# Nanobody mutations against a pentapeptide repeat protein

The target is a pentapeptide repeat-containing protein from an Actinomycetes bacterium. The site is a stretch of loops that mixes aromatic side chains with charged and small polar ones.

Target sequence: MDSSIDLNGGQLASRDFSGADLSNADLSSSNLWRANLCEVDLSGANLCRAFLCEVDLTGANLSNADLSGADLWSANLTGANLSGATLTGANMSGSNLEGAILPHNFGKIDSWSAGAWPTTLWPEGYGPVS

Starting nanobody (VHH): QVQLVESGGGLVQAGGSLRLSCAASGSTFNLHPDGWYRQAPGKQREVVATSLGGGRAEYADSVKGRFTISRDNDKNTVDLQMNNLKPEDTADYYCRAIQFLGPGLGDTYWGQGTQVTVSS

In silico complex, binder last:
Amino acid sequence: MDSSIDLNGGQLASRDFSGADLSNADLSSSNLWRANLCEVDLSGANLCRAFLCEVDLTGANLSNADLSGADLWSANLTGANLSGATLTGANMSGSNLEGAILPHNFGKIDSWSAGAWPTTLWPEGYGPVS
Amino acid sequence: QVQLVESGGGLVQAGGSLRLSCAASGSTFNLHPDGWYRQAPGKQREVVATSLGGGRAEYADSVKGRFTISRDNDKNTVDLQMNNLKPEDTADYYCRAIQFLGPGLGDTYWGQGTQVTVSS
């Protein structure tokens, strides 16, 4: 069953998707290392276990996206919309979330460590709950 | 297997400079070289500097303005330029990298260390 763009397992590192409509796309397990996803529409997208290290997601729409198990090490999520997103088990170390809208009840930060170096830049009023 | 090899340590007089280099080899898929740590005799290992994407770097307060971290992703190296060295900087210096293995899991690699001795 496929009603959206299927890029499962894709080799997409350093690609420029800025401003693209990837809503509901299947990007699970894809390699998006250092991709430009600035202002991309990823609403409802499947990013489960994707490799998003050093990605530019500035201003991206990630509402209702599945980021469970994703590696967001050092990702730029400044101003991104993560409302309704799933971040269970994601690695958020070193990411920049300033100005981002986080999911309701966000309390789990990454799968590796809480509060460790490198420092994650949280939006005002958020951060590791432990 | 991931192997981290540090180099550049040695004996230097106070006020001097050293450049440490860390090279990663082996199975480096999704390996995040995050920076340099040090351990002085009888003390716990502490973070010195980390290098992040977008040119962002973080430094321990004790080394700010004296140390500069740089990363070369093409060579898989992380270097630490240490200027105006002080006897308090004497320690074994370790490079660290993290390879993400999935939710709730991390695999951390350390180099064997390179010794820095700063004489007064």

Numbering is sequential along each chain and follows no antibody scheme. All structures and outcomes here come from prediction, and no affinity has been measured. Each design is made from, and compared with, the best one so far, called the working design. Mutations are always in the binder.

## 1. Glu58Asp/Phe100His/Gly104Phe

In CDR2, Glu58 rests against target Trp117 and hydrogen-bonds to the backbone and side chain of Thr119. In CDR3, Phe100 lies against target Gly69, Asp71 and Asn91, while Gly104 makes no steady contact.

The variant scores above the starting nanobody and becomes the working design. In a shifted pose, Asp58 keeps the Thr119 bonds, His100 meets target Phe51 and Cys53 and hydrogen-bonds to Asp71, and Phe104 reaches target Arg49. Binder Thr50 also gains a hydrogen bond to target Trp117. Histidine may suit this acidic neighborhood better than phenylalanine, although no mutation can be credited alone.

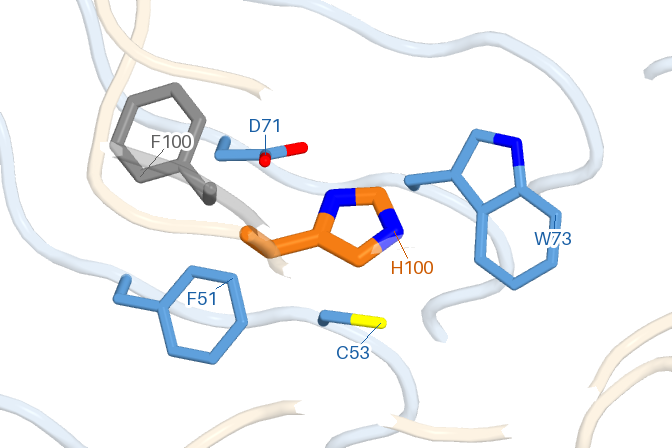
Phe100His, with the old binder laid onto the new pose, shows the old side chain in gray, the new one in orange and target Phe51, Cys53, Asp71 and Trp73 in blue. Throughout, dashed lines are the polar contacts of just the one model drawn; the text counts only contacts that most of the models share.

## 2. Asn30Phe/Asp58Glu/His100Phe

Asn30 in CDR1 hydrogen-bonds to target Asn31 and contacts Phe51. Asp58 bonds to target Thr119, and His100 to target Asp71.

This combination scores below the working design and is dropped. No reliable pose emerges, but phenylalanine cannot supply the side-chain hydrogen bonds of Asn30 or His100, which may explain the decline.

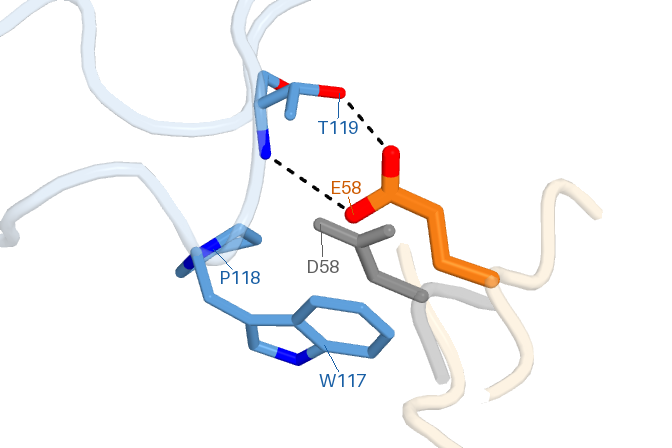
Asp58Glu is shown with target Trp117, Pro118 and Thr119.

## 3. Leu31Gln/Asp58Tyr/Pro103Trp

Leu31 in CDR1 only grazes target Trp33, Asp58 sits against target Trp117 and Thr119, and Pro103 in CDR3 contacts target Arg49.

The result scores far below the working design, and its placement is uncertain. Tyrosine may be too large to bond to Thr119 as aspartate does, and removing the proline may loosen CDR3.

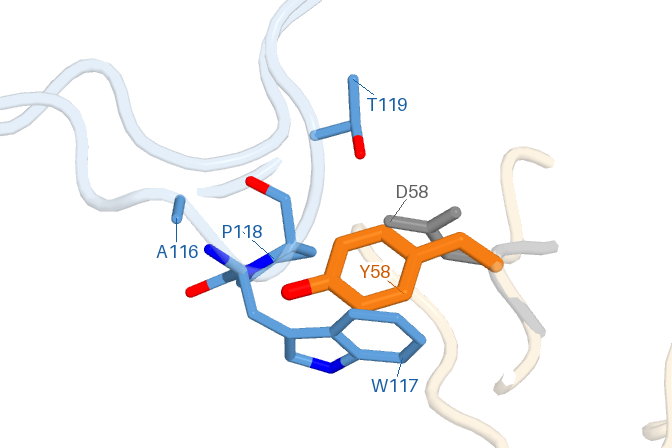
Asp58Tyr, laid onto the earlier design's pose, appears beside target Ala116, Trp117, Pro118 and Thr119.

## 4. His32Ile/Thr50Leu/Asp58Tyr

His32 in CDR1 lies against target Trp33 and Trp73. Thr50 in CDR2 contacts target Trp73 and hydrogen-bonds to Trp117, which Asp58 also touches.

Scoring far below the working design, the variant is discarded. The model cannot place it with confidence. Losing the Thr50 hydroxyl and the Asp58 carboxylate together plausibly undoes the polar contacts with target Trp117 and Thr119.

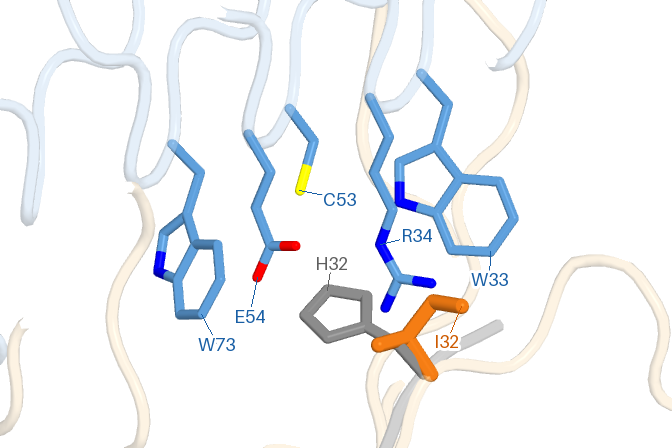
His32Ile is laid onto the earlier design's pose, near target Trp33, Arg34, Cys53, Glu54 and Trp73.

## 5. Phe29Glu

Phe29 in CDR1 makes only glancing contact with target Gln11 and Asn31.

The variant scores about level with the working design, so Phe29 stays. Glu29 brushes target Trp33, and binder His32 loses its contact with target Trp73. Tolerance of so different a side chain suggests that position 29 contributes little in this pose.

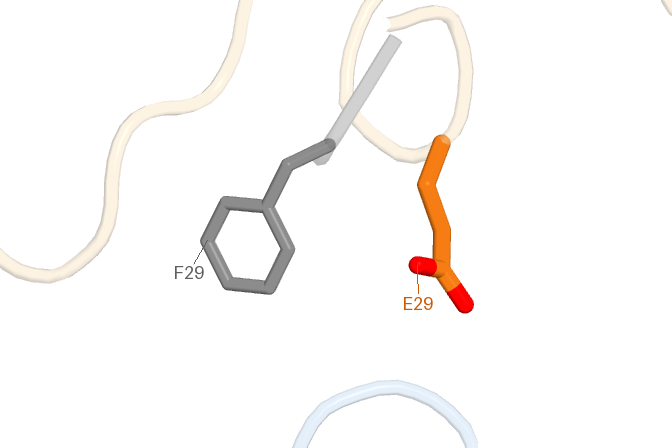
Phe29Glu is shown with the old binder laid onto the new pose and no target residue near enough to draw.

## 6. Gly53Ala

Gly53 in CDR2 forms a backbone hydrogen bond to target Ser74.

Alanine scores above glycine and joins the working design. The backbone bond survives, and the new methyl group meets target Glu54. Elsewhere, binder Pro103 gains contact with target Ala70, while His100 leaves target Phe51. The methyl probably fills a small gap and may also stiffen the loop.

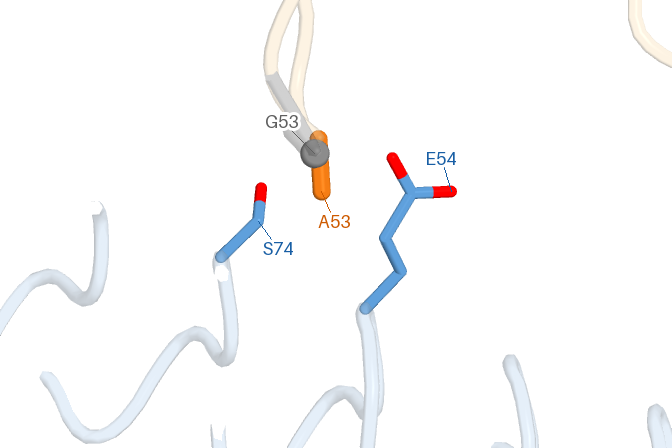
Gly53Ala is shown beside target Glu54 and Ser74.

## 7. Asn30Gly/Arg56Lys/Asp58Leu

Asn30 bonds to target Asn31 and contacts Trp33. Arg56 in CDR2 hydrogen-bonds to the backbone of target Gly94 and Thr119 and lies along Leu121, while Asp58 also bonds to Thr119.

Together the mutations score far below the working design, with no dependable pose. Lysine keeps the charge but lacks arginine's broad array of hydrogen-bond donors, and the glycine and leucine side chains form no such bonds. Any of these losses could contribute.

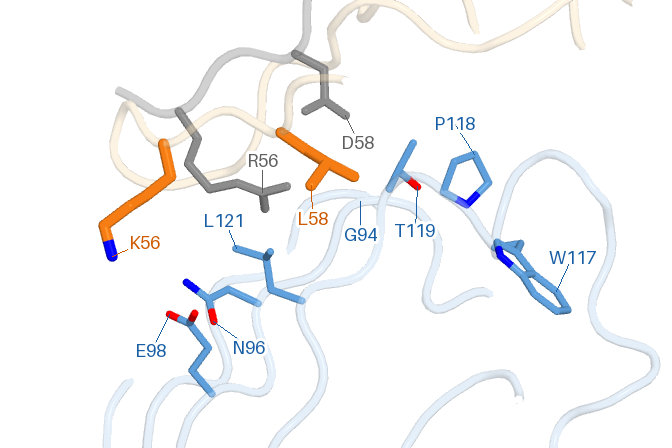
Arg56Lys and Asp58Leu appear with target Gly94, Asn96, Trp117, Thr119 and Leu121.

## 8. Arg56Gln

Here Arg56 changes alone. It bridges the backbone of target Gly94 and Thr119 and contacts Leu121.

Glutamine scores far below arginine and leaves the pose unresolved, so Arg56 stays. The shorter, neutral amide probably cannot span both backbone sites. This single mutation marks the arginine as a key predicted anchor.

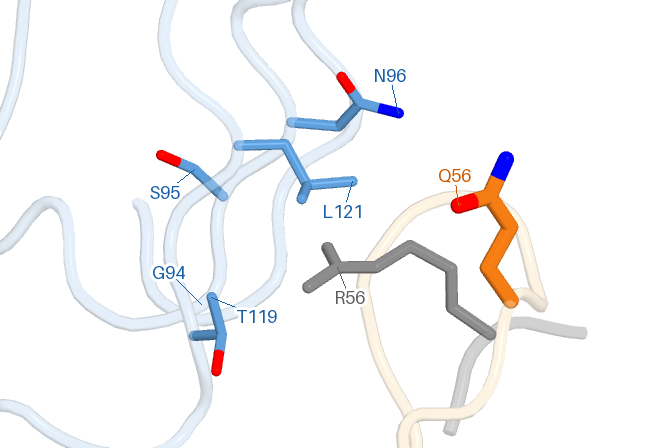
Arg56Gln is shown among target Gly94, Ser95, Asn96, Thr119 and Leu121.

## 9. Asn30Ile/Tyr59Gln/Gly102Tyr

Asn30 contacts target Asn31 and Trp33. Tyr59 in CDR2 skims target Trp117, and Gly102 in CDR3 skims target Phe51 and Asp71.

The variant scores below the working design and is set aside. Ile30 keeps the Trp33 contact without the hydrogen bond, while Gln59 and Tyr102 make only light contact. As the pose shifts, binder His100 loses its bond to target Asp71, and His32 trades target Trp73 for Arg34. The added bulk appears to rearrange the interface for little return.

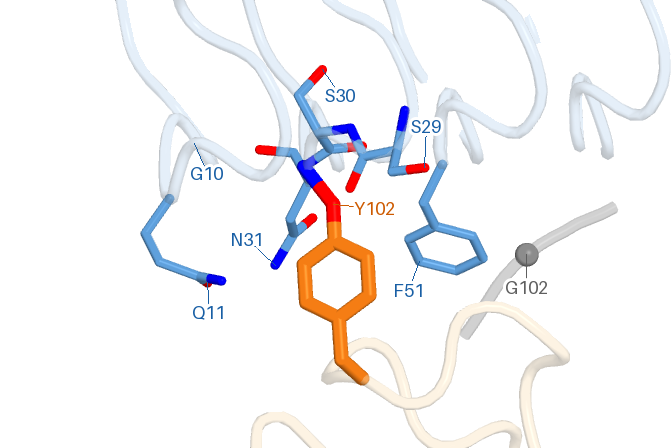
Gly102Tyr, with the old binder laid onto the new pose, is shown near target Gln11, Asn31 and Phe51.

## 10. Leu31Gln/His100Arg/Pro103Thr

Leu31 grazes target Trp33 and Arg34. His100 contacts target Cys53 and Trp73 and bonds to Asp71, and Pro103 covers target Gly69, Ala70, Asp71 and Asn91.

This design scores far below the working one and adopts a different pose. Gln31 has no steady partner, Arg100 only brushes target Gly69, and Thr103 lightly touches that residue and its neighbors. Two compact rings have given way to more flexible residues, which probably unseats CDR3.

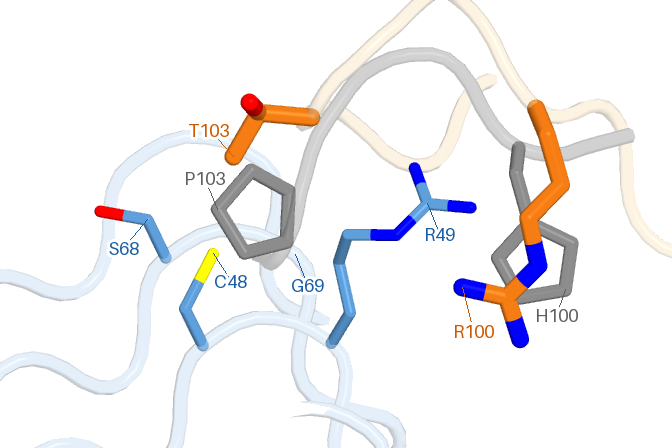
Pro103Thr and His100Arg, with the old binder laid onto the new pose, appear with target Cys48, Arg49, Ser68 and Gly69.

## 11. Leu31Tyr/Thr50Val/Leu101Trp

Leu31 lies at the fringe of target Trp33 and Arg34, and Leu101 in CDR3 at that of target Phe51. Thr50 contacts target Trp73, Trp117 and Pro118, with a hydrogen bond to Trp117.

The combination scores far below the working design. Tyr31 finds no steady contact, although Trp101 settles against target Gln11 and Phe51. Val50 touches both tryptophans but has no hydroxyl for bonding, and binder Asn30 and His100 lose their hydrogen bonds too. The new packing apparently fails to repay these losses.

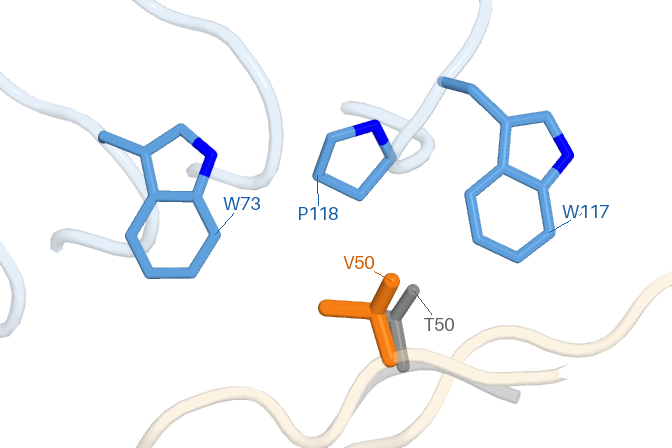
Thr50Val is shown with target Trp73, Trp117 and Pro118.

## 12. Asn30Tyr/Asp58Glu/Gln99Glu

Asn30 bonds to target Asn31 and Asp58 to target Thr119, while Gln99 in CDR3 has no stable partner.

The variant scores below the working design and is not kept. Tyr30 and Glu58 preserve the hydrogen bonds, and Glu99 remains free, so the mutated residues' contacts do not explain the drop. Indirect effects are possible, since binder Thr50 leaves target Trp73 and Pro103 moves from target Gly69 and Ala70 to Arg49.

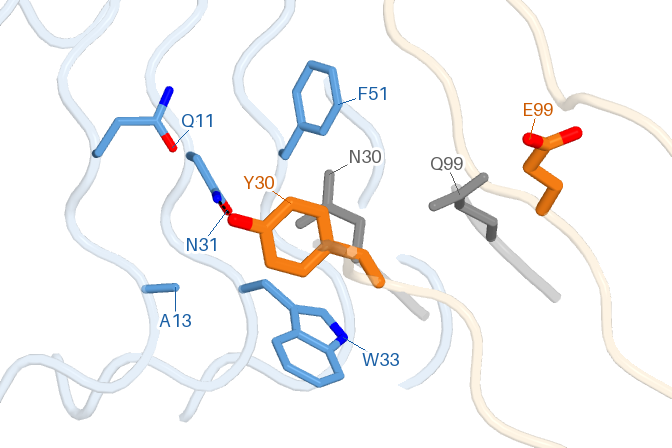
Asn30Tyr and Gln99Glu appear with target Gln11, Ala13, Asn31, Trp33 and Phe51.

## 13. Leu31Trp/Ile98Leu/Gly106Arg

Leu31 lightly touches target Trp33 and Arg34. Neither Ile98 nor Gly106, both in CDR3, makes steady contact.

These mutations score above the working design, and all are carried forward. Trp31 stays peripheral, but Leu98 and Arg106 both lie against target Trp73, and Arg106 forms a salt bridge with target Asp71. Binder His100 gives up its bond to that aspartate, and Thr50 loses contact with target Trp73 and Pro118. Arginine plausibly suits an acid beside an aromatic ring, though its effect is not isolated.

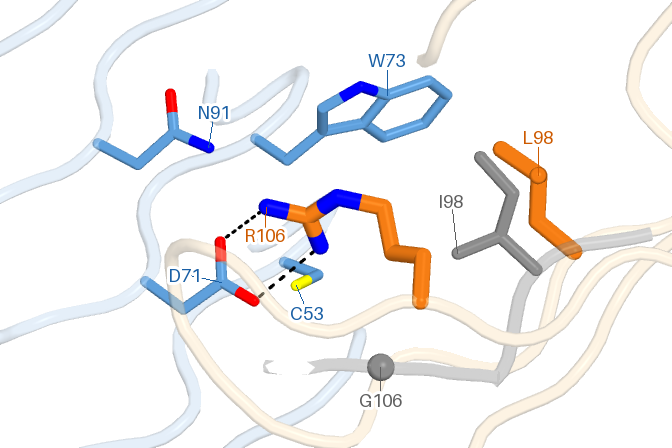
Gly106Arg and Ile98Leu are shown with target Cys53, Asp71, Trp73 and Asn91.

## 14. Asn30Gly/Thr50Ile/Leu98Phe

Asn30 bonds to target Asn31, Thr50 bonds to target Trp117, and Leu98 rests on target Trp73.

The result scores far below the working design. Gly30 only skims target Trp33, Ile50 contacts target Trp117 and Pro118, and Phe98 stays on Trp73, which binder His100 now leaves. The missing hydrogen bonds at positions 30 and 50 are a likely cost, echoing design 11.

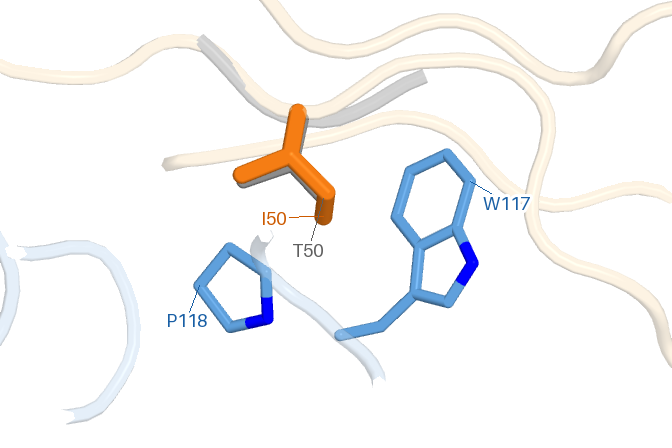
Thr50Ile is shown beside target Trp117 and Pro118.

## 15. Asp34Thr/Ala53Val/Gly102Arg

Asp34 in CDR1 grazes target Trp73, and Gly102 grazes target Phe51 and Asp71. Ala53 fits against target Glu54, with its backbone bonded to Ser74.

With no convincing pose, the variant scores far below the working design. Valine may overfill the space that accepts alanine, or position 102 may need glycine's small size and flexibility. The causes cannot be separated.

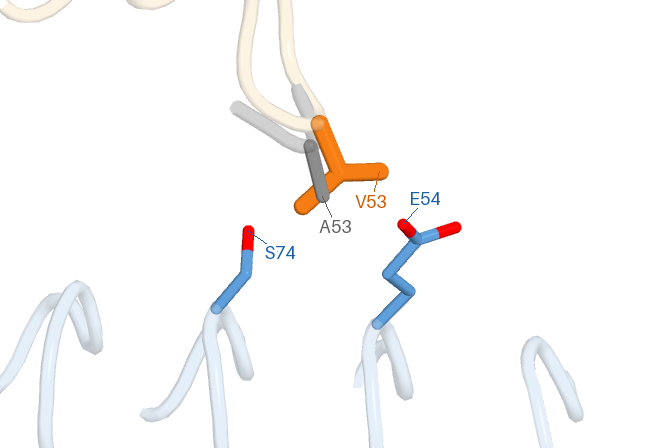
Ala53Val appears beside target Glu54 and Ser74.

## 16. Asp34Asn/Phe104Tyr/Arg106Gln

Asp34 lightly touches target Trp73. Phe104 now lies against target Gly89, Asn91 and Ser113, and Arg106 pairs with target Asp71 while contacting Trp73.

The variant scores below the working design and is dropped. Asn34 packs against Trp73, Tyr104 adds hydrogen bonds to the backbone of target Gly89, Ala90 and Ser113, and binder His100 bonds to Asp71 again. Gln106, however, only brushes target Asn91. Losing arginine's salt bridge and aromatic contact probably outweighs the gains.

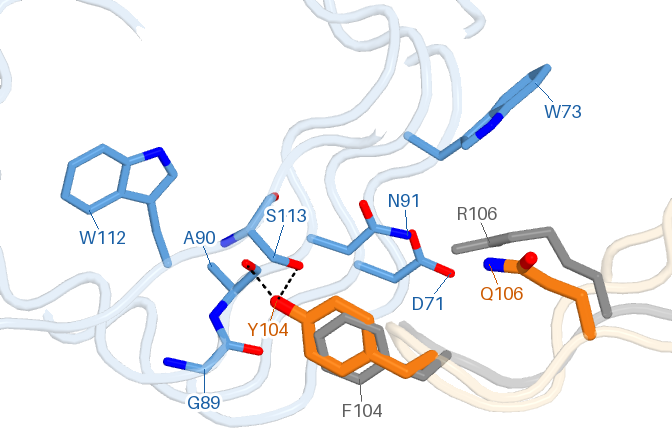
Phe104Tyr and Arg106Gln are shown with target Asp71, Trp73, Gly89, Ala90, Asn91 and Ser113.

## What the target asks of a binder

Design 13 is the best overall. It carries Leu31Trp/Gly53Ala/Glu58Asp/Ile98Leu/Phe100His/Gly104Phe/Gly106Arg and scores far above the start, with a moderately confident predicted interface.

Final sequence: QVQLVESGGGLVQAGGSLRLSCAASGSTFNWHPDGWYRQAPGKQREVVATSLAGGRADYADSVKGRFTISRDNDKNTVDLQMNNLKPEDTADYYCRALQHLGPFLRDTYWGQGTQVTVSS

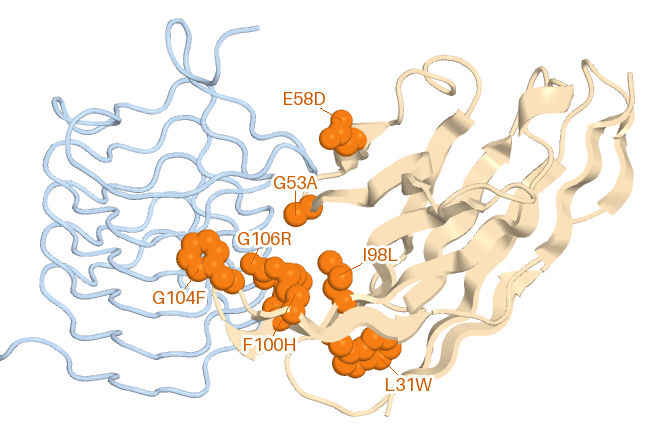
The final complex shows the target in pale blue, the binder in pale orange and the side chains that differ from the start as orange spheres.

In CDR2, the predictions favor arginine at 56 to bridge the backbone of target Gly94 and Thr119, and alanine at 53 against target Glu54. Single mutations support both. Evidence from combined mutations points to aspartate at 58 for target Thr119 and the threonine hydroxyl at 50 for target Trp117.

Target Trp73 is best served in the models by a cluster of binder His32, Leu52, Leu98, His100 and Arg106, with the arginine also pairing with target Asp71. Binder Pro103 and Phe104 cover the surface around target Asn91, and Asn30 bonds to target Asn31. The untested framework residues Arg71 and Asn73 engage target Glu54 and Arg34, respectively, although Arg71 also sits near the like charge of Arg34.

The predictions disfavor shortening Arg56 and, less certainly, purely hydrophobic residues at 50, bulky uncharged ones at 58, large ones at 102, and replacing Asn30, Pro103 or Arg106. Positions 29 and 31 appear less critical. Overall, they favor keeping the CDR2 hydrogen bonds intact while adding close-fitting contacts around target Glu54, Asp71 and Trp73.